Designing an antibody Fv against Arabidopsis cyclin-dependent kinases regulatory subunit 2

The target was cyclin-dependent kinases regulatory subunit 2 from Arabidopsis thaliana. The site centred on a polar loop and the helix before it, and extended to nearby strand arginines and the C-terminal helix.

Target sequence: MGQIQYSDKYFDDTFEYRHVVLPPEVAKLLPKNRILSESEWRAIGVQQSRGWVHYAIHRPEPHIMLFRRPLNYQQEHQAQIAK

Starting Fv: VH: EVQLVESGGGLVQPGGSLRLSCAASGFSFRYFFMNWVRQAPGKGLEWVGEIYSKSENYTTHYAESVKGRFTISRDDSKNSLYLQMNSLKTEDTAVYYCARKPFPTVDEDDEEDRIDPWGQGTTVTVSS VL: DIVMTQTPLSLSVTPGQPASISCKSSQSYLPYIANLFLNWVLQKPGQSPQRLIYEASNRDSGVPDRFSGSGSGTDFTLKISRVEAEDVGVYYCMQNLNGFTFGQGTKLEIK

Co-folded model of the target and the binder:
Amino acid sequence: MGQIQYSDKYFDDTFEYRHVVLPPEVAKLLPKNRILSESEWRAIGVQQSRGWVHYAIHRPEPHIMLFRRPLNYQQEHQAQIAK
Amino acid sequence: EVQLVESGGGLVQPGGSLRLSCAASGFSFRYFFMNWVRQAPGKGLEWVGEIYSKSENYTTHYAESVKGRFTISRDDSKNSLYLQMNSLKTEDTAVYYCARKPFPTVDEDDEEDRIDPWGQGTTVTVSS
Amino acid sequence: DIVMTQTPLSLSVTPGQPASISCKSSQSYLPYIANLFLNWVLQKPGQSPQRLIYEASNRDSGVPDRFSGSGSGTDFTLKISRVEAEDVGVYYCMQNLNGFTFGQGTKLEIK
């Protein structure tokens, strides 16, 4: 069985991004043409920390899931720990 | 340090109501799914229910034994989880624990999301 | 609805001897999903539950290497290579894919 692959992070001014590549046996669990909720993508075995959002569908290769997380997430997390 | 502290347990008559609280500290409470688990005297652990984060619209799920009688809620501004228990029965007598759902993660900088914190429990006794 | 079935429900073990606890799930997920959400939890007398093993085989921080988890799919095993007095308590397998589903518990005693 193939493994779920996690890309390096990439960034714009607002978000950090990652794409996640599903092997065929996991990709069969994806609903067609629908963004997954956090609980749904965790249930198919995608292993990501808090704050990631499945924000878009990559139509040419739907087994590639597109995720993003706000850049201020790290600042907010650090502030909460420090309190 | 990550901590969960339950409170609000006590003695109540059958048919009564009680509200439990769980105070969370040391982590970003608002991002996590939270659970209530109970343990009757001399018995095993029994899941009571779960509440999701705001991003999941605070969706709740309950064990069949408590549906319609118990309500889970949270206040992210107070880092607090709640369990409202109505129409209490003697079989609801238990120690009640709050627990955070750990998230499996490949993110090395967020390993704390994998931690499995439990509170110390609060005792609810339902008797005449 | 998932049922987690543990065997045995009770163990009495001489110190230094091995112990083994079986957990069977009523639901068959893809093995990697089942493993990702399979945990072993110990409750020592008078204490809150504490996780020993996560993702079927990974020891939590501070758990001695005499504890090991194995298995896949629907069949999982917790082994203690040499039981010590501090190991007494009730051991639960637990699935946390959706909520928490516990096995019945296995009480470990020293004889």

The binding effects and structures described here came from computer models, and none of them was measured in an experiment. Binder residues carry a VH or VL label and are numbered sequentially along each chain; unlabelled residues belong to the target.

At the start, CDR-H3 ran along the loop from Gln47 to Arg50, while CDR-H1 reached Glu76 and His77. CDR-H2 met Ser37 to Ser39, and CDR-L1 lay against Val26, Ile44 and Gly45. Each mutant was built on the working design, the best up to that point, and compared with it. Swaps were carried forward only where stated.

1. VL F37Y ranked better. In CDR-L1, the phenylalanine had only grazed Arg42, whereas tyrosine hydrogen-bonded to its backbone. The added hydroxyl probably supplied a polar anchor while preserving the ring's fit. The swap entered the working design.

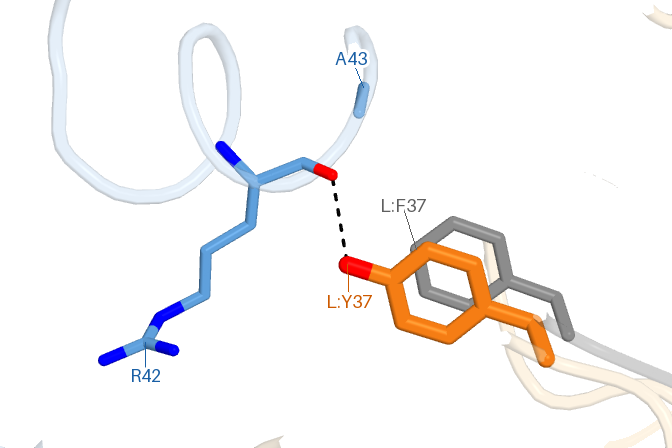
VL F37Y beside Arg42 and Ala43, with the old side chain in gray, the new one in orange and target residues in blue. Only one of the repeated predictions is pictured each time, with dashes for its possible hydrogen bonds; the discussion ignores those that don't recur across predictions.

2. VL Y32F was a slightly poorer predicted binder. In this comparison the CDR-L1 tyrosine rested on Gly45, and phenylalanine also reached Met1, Ile4 and Val26. The wider nonpolar contact brought no benefit, and elsewhere VH Glu56 lost hydrogen bonds to Ser37 and the Ser39 backbone.

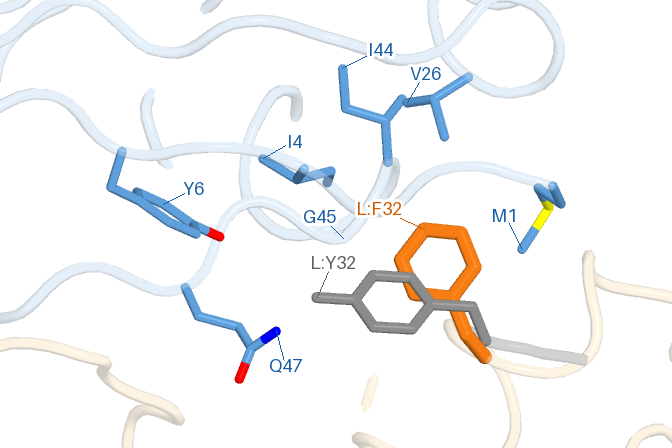
VL Y32F among Met1, Ile4, Val26, Ile44 and Gly45.

3. VH Y52L ranked slightly better and was kept. The CDR-H2 tyrosine had leaned on Ser39, which the smaller leucine hardly reached. VH Asp107 gained a salt bridge to Lys9 in another part of the interface, but the local contacts did not explain the improvement.

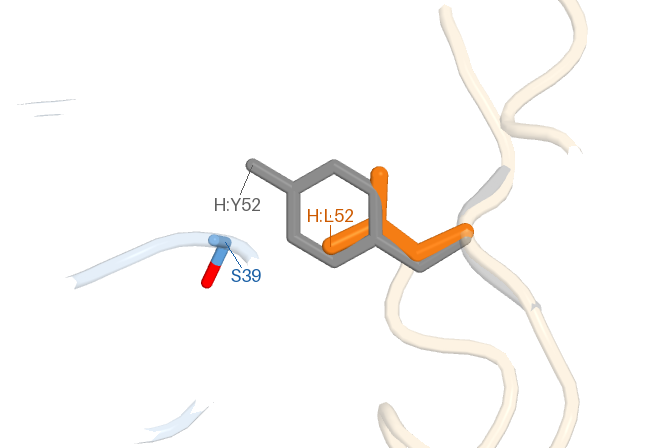
VH Y52L next to Ser39.

4. VH G26I + P104Q left the ranking about unchanged. Isoleucine in CDR-H1 settled against Ile81, which glycine had scarcely touched. In CDR-H3, glutamine gave up proline's packing against Gln47 and its backbone hydrogen bond with Gln48. A gain and a loss may have cancelled out.

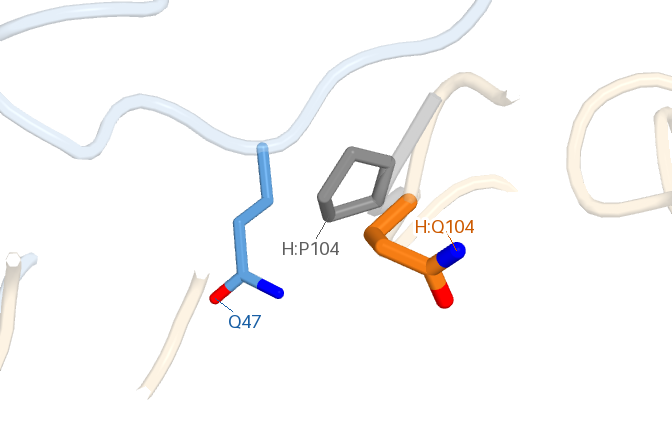
VH P104Q next to Gln47.

5. VH F103E ranked far worse. The CDR-H3 phenylalanine had lain against Arg42 and Arg50, and glutamate kept those contacts while forming salt bridges with both. However, VH Asp110 lost its own bridge to Arg50. An aromatic face probably suited the flat, charged arginine groups better than another carboxylate, which is costly to strip of water, in an already acidic loop.

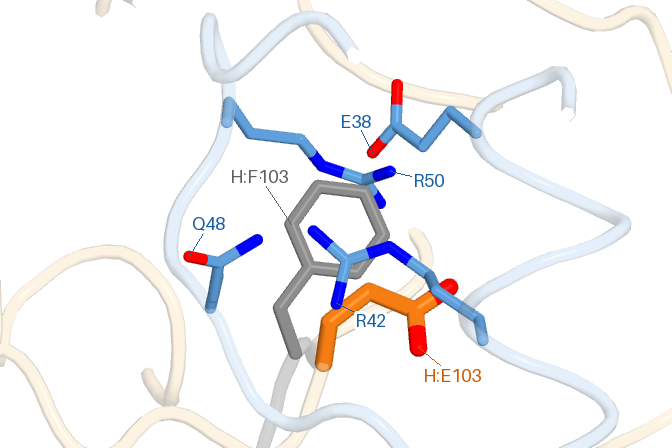
VH F103E with Glu38, Arg42, Gln48 and Arg50.

6. VH R30H + D107L gave a far poorer predicted binder. Histidine in CDR-H1 made a hydrogen bond to Glu76 in place of arginine's salt bridge. The CDR-H3 aspartate had paired with Lys9 and Arg18 and hydrogen-bonded to Ser49 and Trp52; leucine merely rested against Tyr6. Losing that polar network was a likely cause, although neither swap was tested alone.

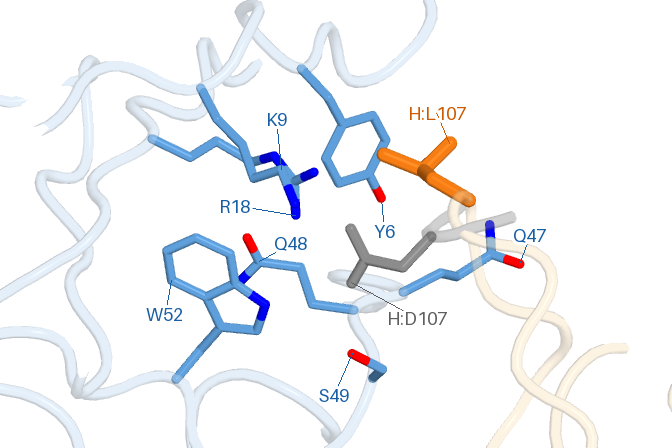
VH D107L with Tyr6, Lys9, Arg18, Ser49 and Trp52.

7. With VH G26I + F103E, the mutant ranked far worse. Isoleucine, like glycine, only brushed Gln80 and Ile81. Glutamate formed a salt bridge with Arg42, but lacked the ring's contact with Arg50 and sat near the negatively charged Glu38. The result was consistent with the cost of VH F103E alone.

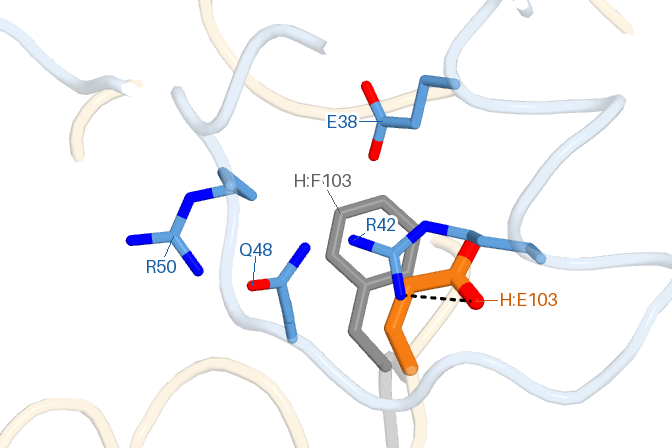
VH F103E and the surrounding Glu38, Arg42, Gln48 and Arg50.

8. VH E56N + D110N ranked worse. In CDR-H2, VH Asn56 kept hydrogen bonds to the Glu38 and Ser39 backbone and added one to the Glu38 side chain, but lost those to the Ser37 and Ser39 side chains. VH Asn110 exchanged salt bridges with Arg50 and Arg69 for hydrogen bonds to Tyr73 and Gln74. Either missing carboxylate could have accounted for the decline.

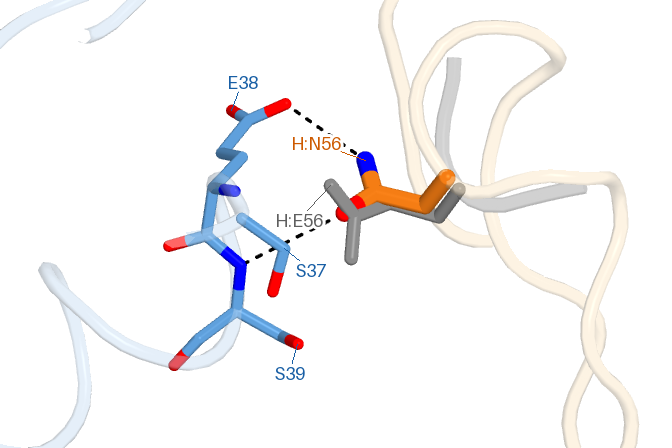
VH E56N beside Ser37, Glu38 and Ser39.

9. VH S28Y + E112N was a poorer predicted binder. Both original side chains had hydrogen-bonded to His77, and neither replacement did. The CDR-H1 tyrosine lay against Glu76 and Gln80, while the CDR-H3 asparagine still touched His77. Bonds from CDR-H3 to Gln48 and Ser49 also disappeared, so the cost may have extended to the central loop.

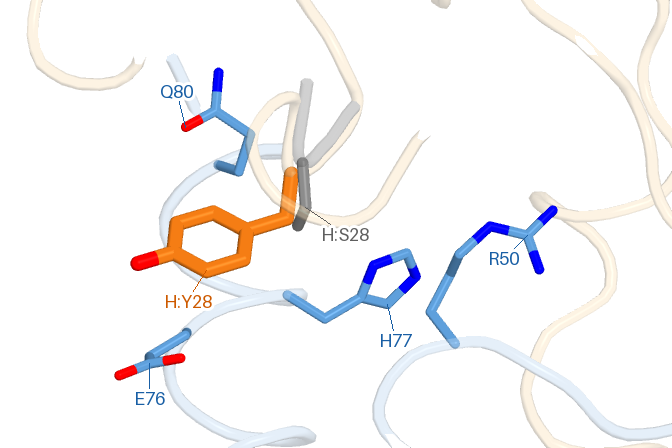
VH S28Y with Arg50, Glu76, His77 and Gln80.

10. VH F33W ranked about level with the working design. The larger CDR-H1 ring extended its contact from Glu38 to Ser39 and Arg42. Salt bridges from CDR-H3 to Lys9 and Arg50 were lost, perhaps offsetting the extra packing.

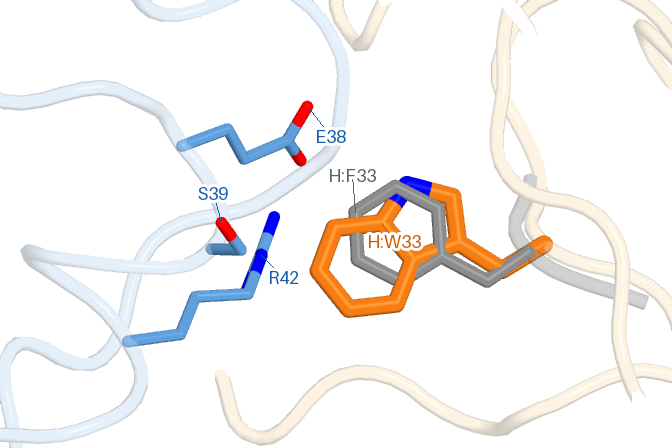
VH F33W beside Glu38, Ser39 and Arg42.

11. VL Y32L + Y37F ranked worse. Leucine retained Val26 but lost tyrosine's contacts with Met1, Ile4 and Gly45 and its hydrogen bond to the Ile44 backbone. VL Phe37 touched Ala43 and could not bond to the Arg42 backbone. Since this undid the favorable swap of mutant 1, the reversion plausibly contributed.

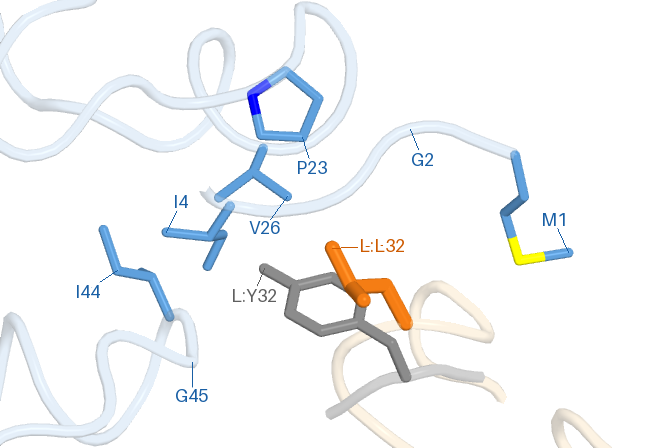
VL Y32L among Met1, Ile4, Val26, Ile44 and Gly45.

12. VL L36A + G99S produced a poorer predicted binder. The CDR-L1 leucine had covered Gly45 and Gln47, while the short alanine barely reached Gln47. Neither glycine nor serine at VL position 99 in CDR-L3 made lasting contact with the target. Lost packing was the simpler explanation, though an indirect effect of the serine remained possible.

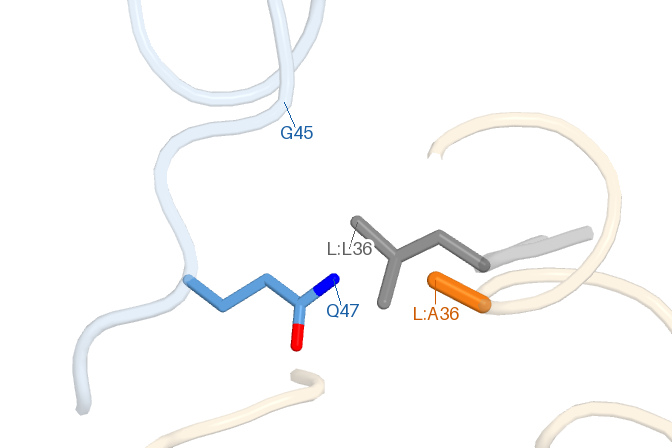
VL L36A beside Gly45 and Gln47.

13. VL Y32F, now in a design carrying VH Y52L, probably ranked worse. Phenylalanine preserved the packing against Met1, Ile4, Val26 and Gly45 but had no hydroxyl for the Ile44 backbone. CDR-H3 also lost salt bridges to Lys9 and Arg50, so any cost could not be pinned on the missing hydrogen bond.

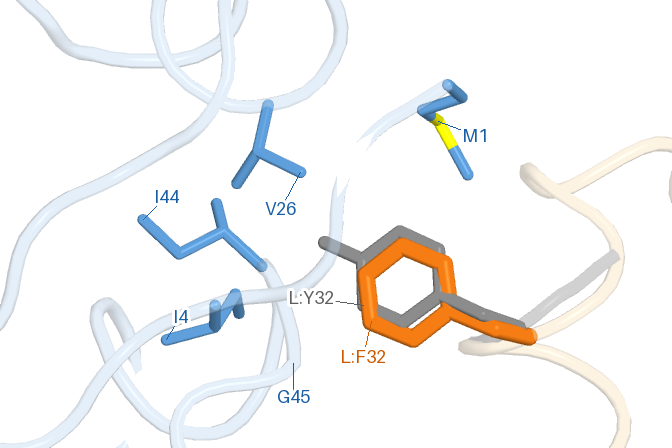
VL Y32F with Met1, Ile4, Val26, Ile44 and Gly45.

14. VH P104G was probably a poorer predicted binder. Glycine kept the backbone hydrogen bond with Gln48 but lost proline's contact with Gln47. Replacing the most constrained residue with the most flexible may have loosened CDR-H3. In CDR-H1, VH Arg30 and VH Tyr31 also lost their polar links to Glu76.

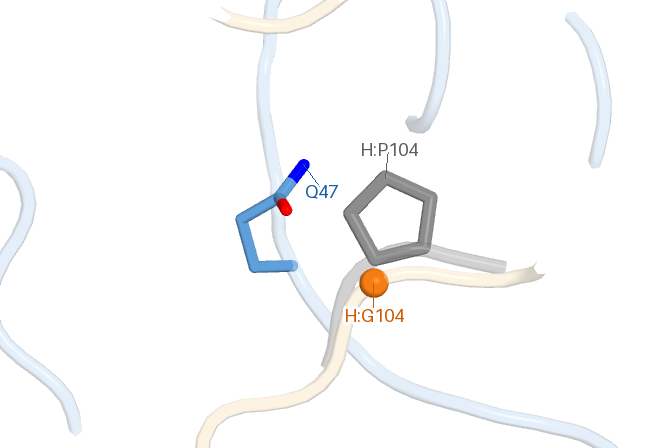
VH P104G next to Gln47.

15. VH S28T made little difference to the ranking. Serine's hydrogen bond to His77 disappeared, and the branched threonine only skimmed Glu76, His77 and Gln80. VH Glu112 lost its bond to His77 as well, suggesting that these peripheral bonds contributed little.

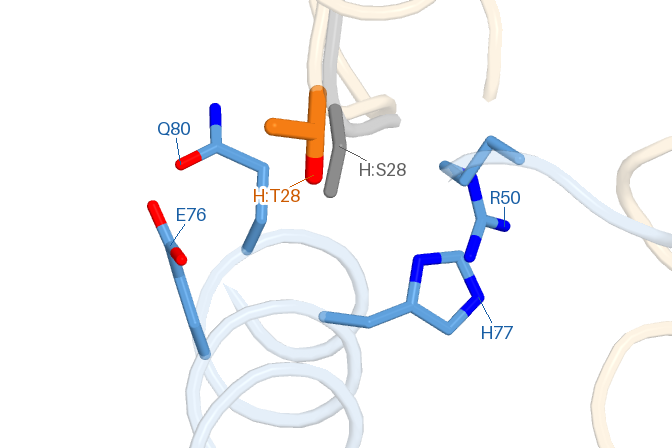
VH S28T with Arg50, Glu76, His77 and Gln80.

16. VH Y31W + F103E ranked worse. Tryptophan in CDR-H1 reproduced tyrosine's packing against Arg50, Gly51 and Tyr73 and its hydrogen bond to Glu76. Glutamate again paired with Arg42, came close to Glu38 and lacked the contact with Arg50. Its earlier results made VH F103E the likelier cause.

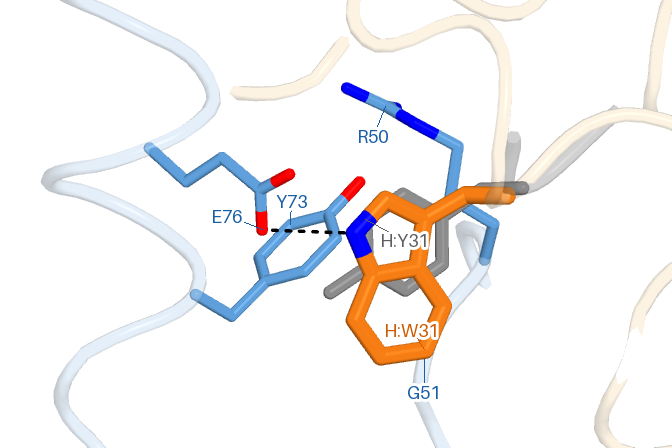
VH Y31W among Arg50, Gly51, Tyr73 and Glu76.

17. VH E56D + VL N98K was a better predicted binder, and both swaps joined the working design. Aspartate kept glutamate's hydrogen bonds to Ser37, Ser39 and the backbone of Glu38 and Ser39. It stayed near Glu38 but no longer packed against it, and neighboring VH Ser55 regained a hydrogen bond to that residue. The shorter acid may have fitted the start of the helix more neatly. The CDR-L3 lysine, like the asparagine before it, had no persistent target contact, but an indirect contribution could not be excluded.

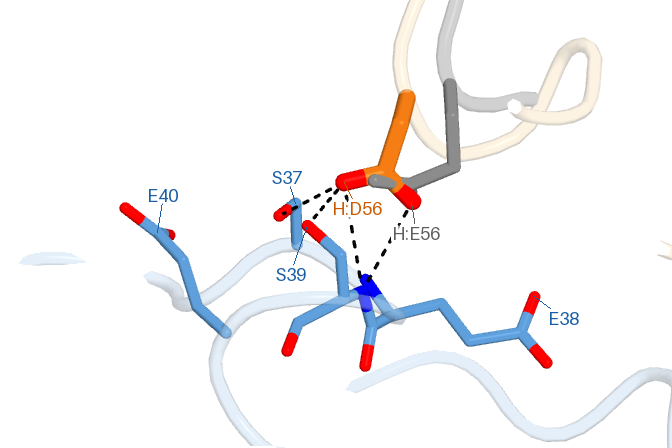
VH E56D beside Ser37, Glu38, Ser39 and Glu40.

18. VL Y32L ranked about the same. Leucine touched Ile4 but gave up Val26, Gly45 and the hydrogen bond to the Ile44 backbone. In this background, neither ring nor hydroxyl appeared essential. The contacts did not explain why leucine was tolerated when phenylalanine had tended to rank worse.

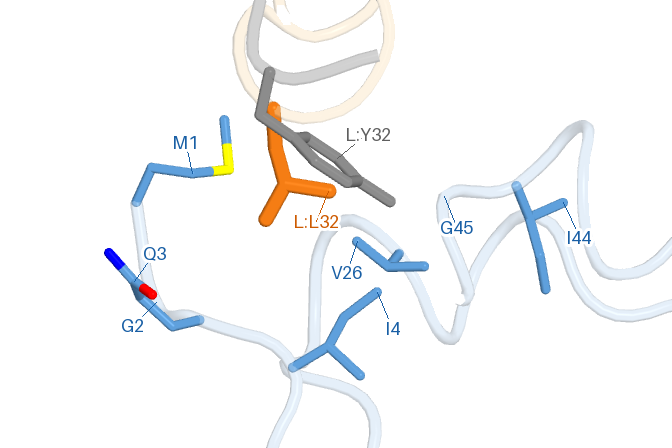
VL Y32L with Met1, Ile4, Val26, Ile44 and Gly45.

The best design overall was mutant 17, which carried VH Y52L + E56D and VL F37Y + N98K. It ranked far better than the starting Fv, and its interface was predicted with confidence.

Final Fv: VH: EVQLVESGGGLVQPGGSLRLSCAASGFSFRYFFMNWVRQAPGKGLEWVGEILSKSDNYTTHYAESVKGRFTISRDDSKNSLYLQMNSLKTEDTAVYYCARKPFPTVDEDDEEDRIDPWGQGTTVTVSS VL: DIVMTQTPLSLSVTPGQPASISCKSSQSYLPYIANLYLNWVLQKPGQSPQRLIYEASNRDSGVPDRFSGSGSGTDFTLKISRVEAEDVGVYYCMQNLKGFTFGQGTKLEIK

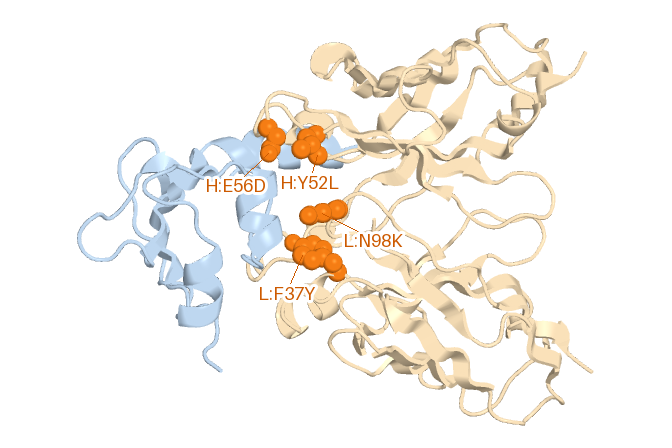
The whole final complex, with the target in pale blue, the binder in pale orange and side chains that differ from the start as orange spheres.

For this target, the predictions favored a CDR-H3 that followed the backbone of the central loop and combined an aromatic ring with well-placed acids. The clearest case was VH Phe103 against Arg42 and Arg50. VH Asp107 paired with Arg18, and VH Asp110 with Arg50 and Arg69, although support for keeping them came only from double swaps. VH Pro104 against Gln47 was probably preferable to glycine. From CDR-H1, aromatic VH Tyr31 and VH Phe32 also lay against Arg50, while VH Arg30 paired with Glu76.

Around that core, the models favored side chains that could bond to exposed target backbone: tyrosine at VL position 37 for Arg42, and an acid at VH position 56 for Glu38 and Ser39, best as aspartate together with VL Lys98. Leucine appeared useful at VL position 36 and was slightly preferred to tyrosine at VH position 52. VH positions 28 and 33 and VL position 32 each tolerated a replacement without gain.

The predictions argued against replacing VH Phe103 with glutamate and, less directly, against neutralizing the interface aspartates or trimming VL Leu36. A new salt bridge or a broader contact was not enough on its own to improve predicted binding.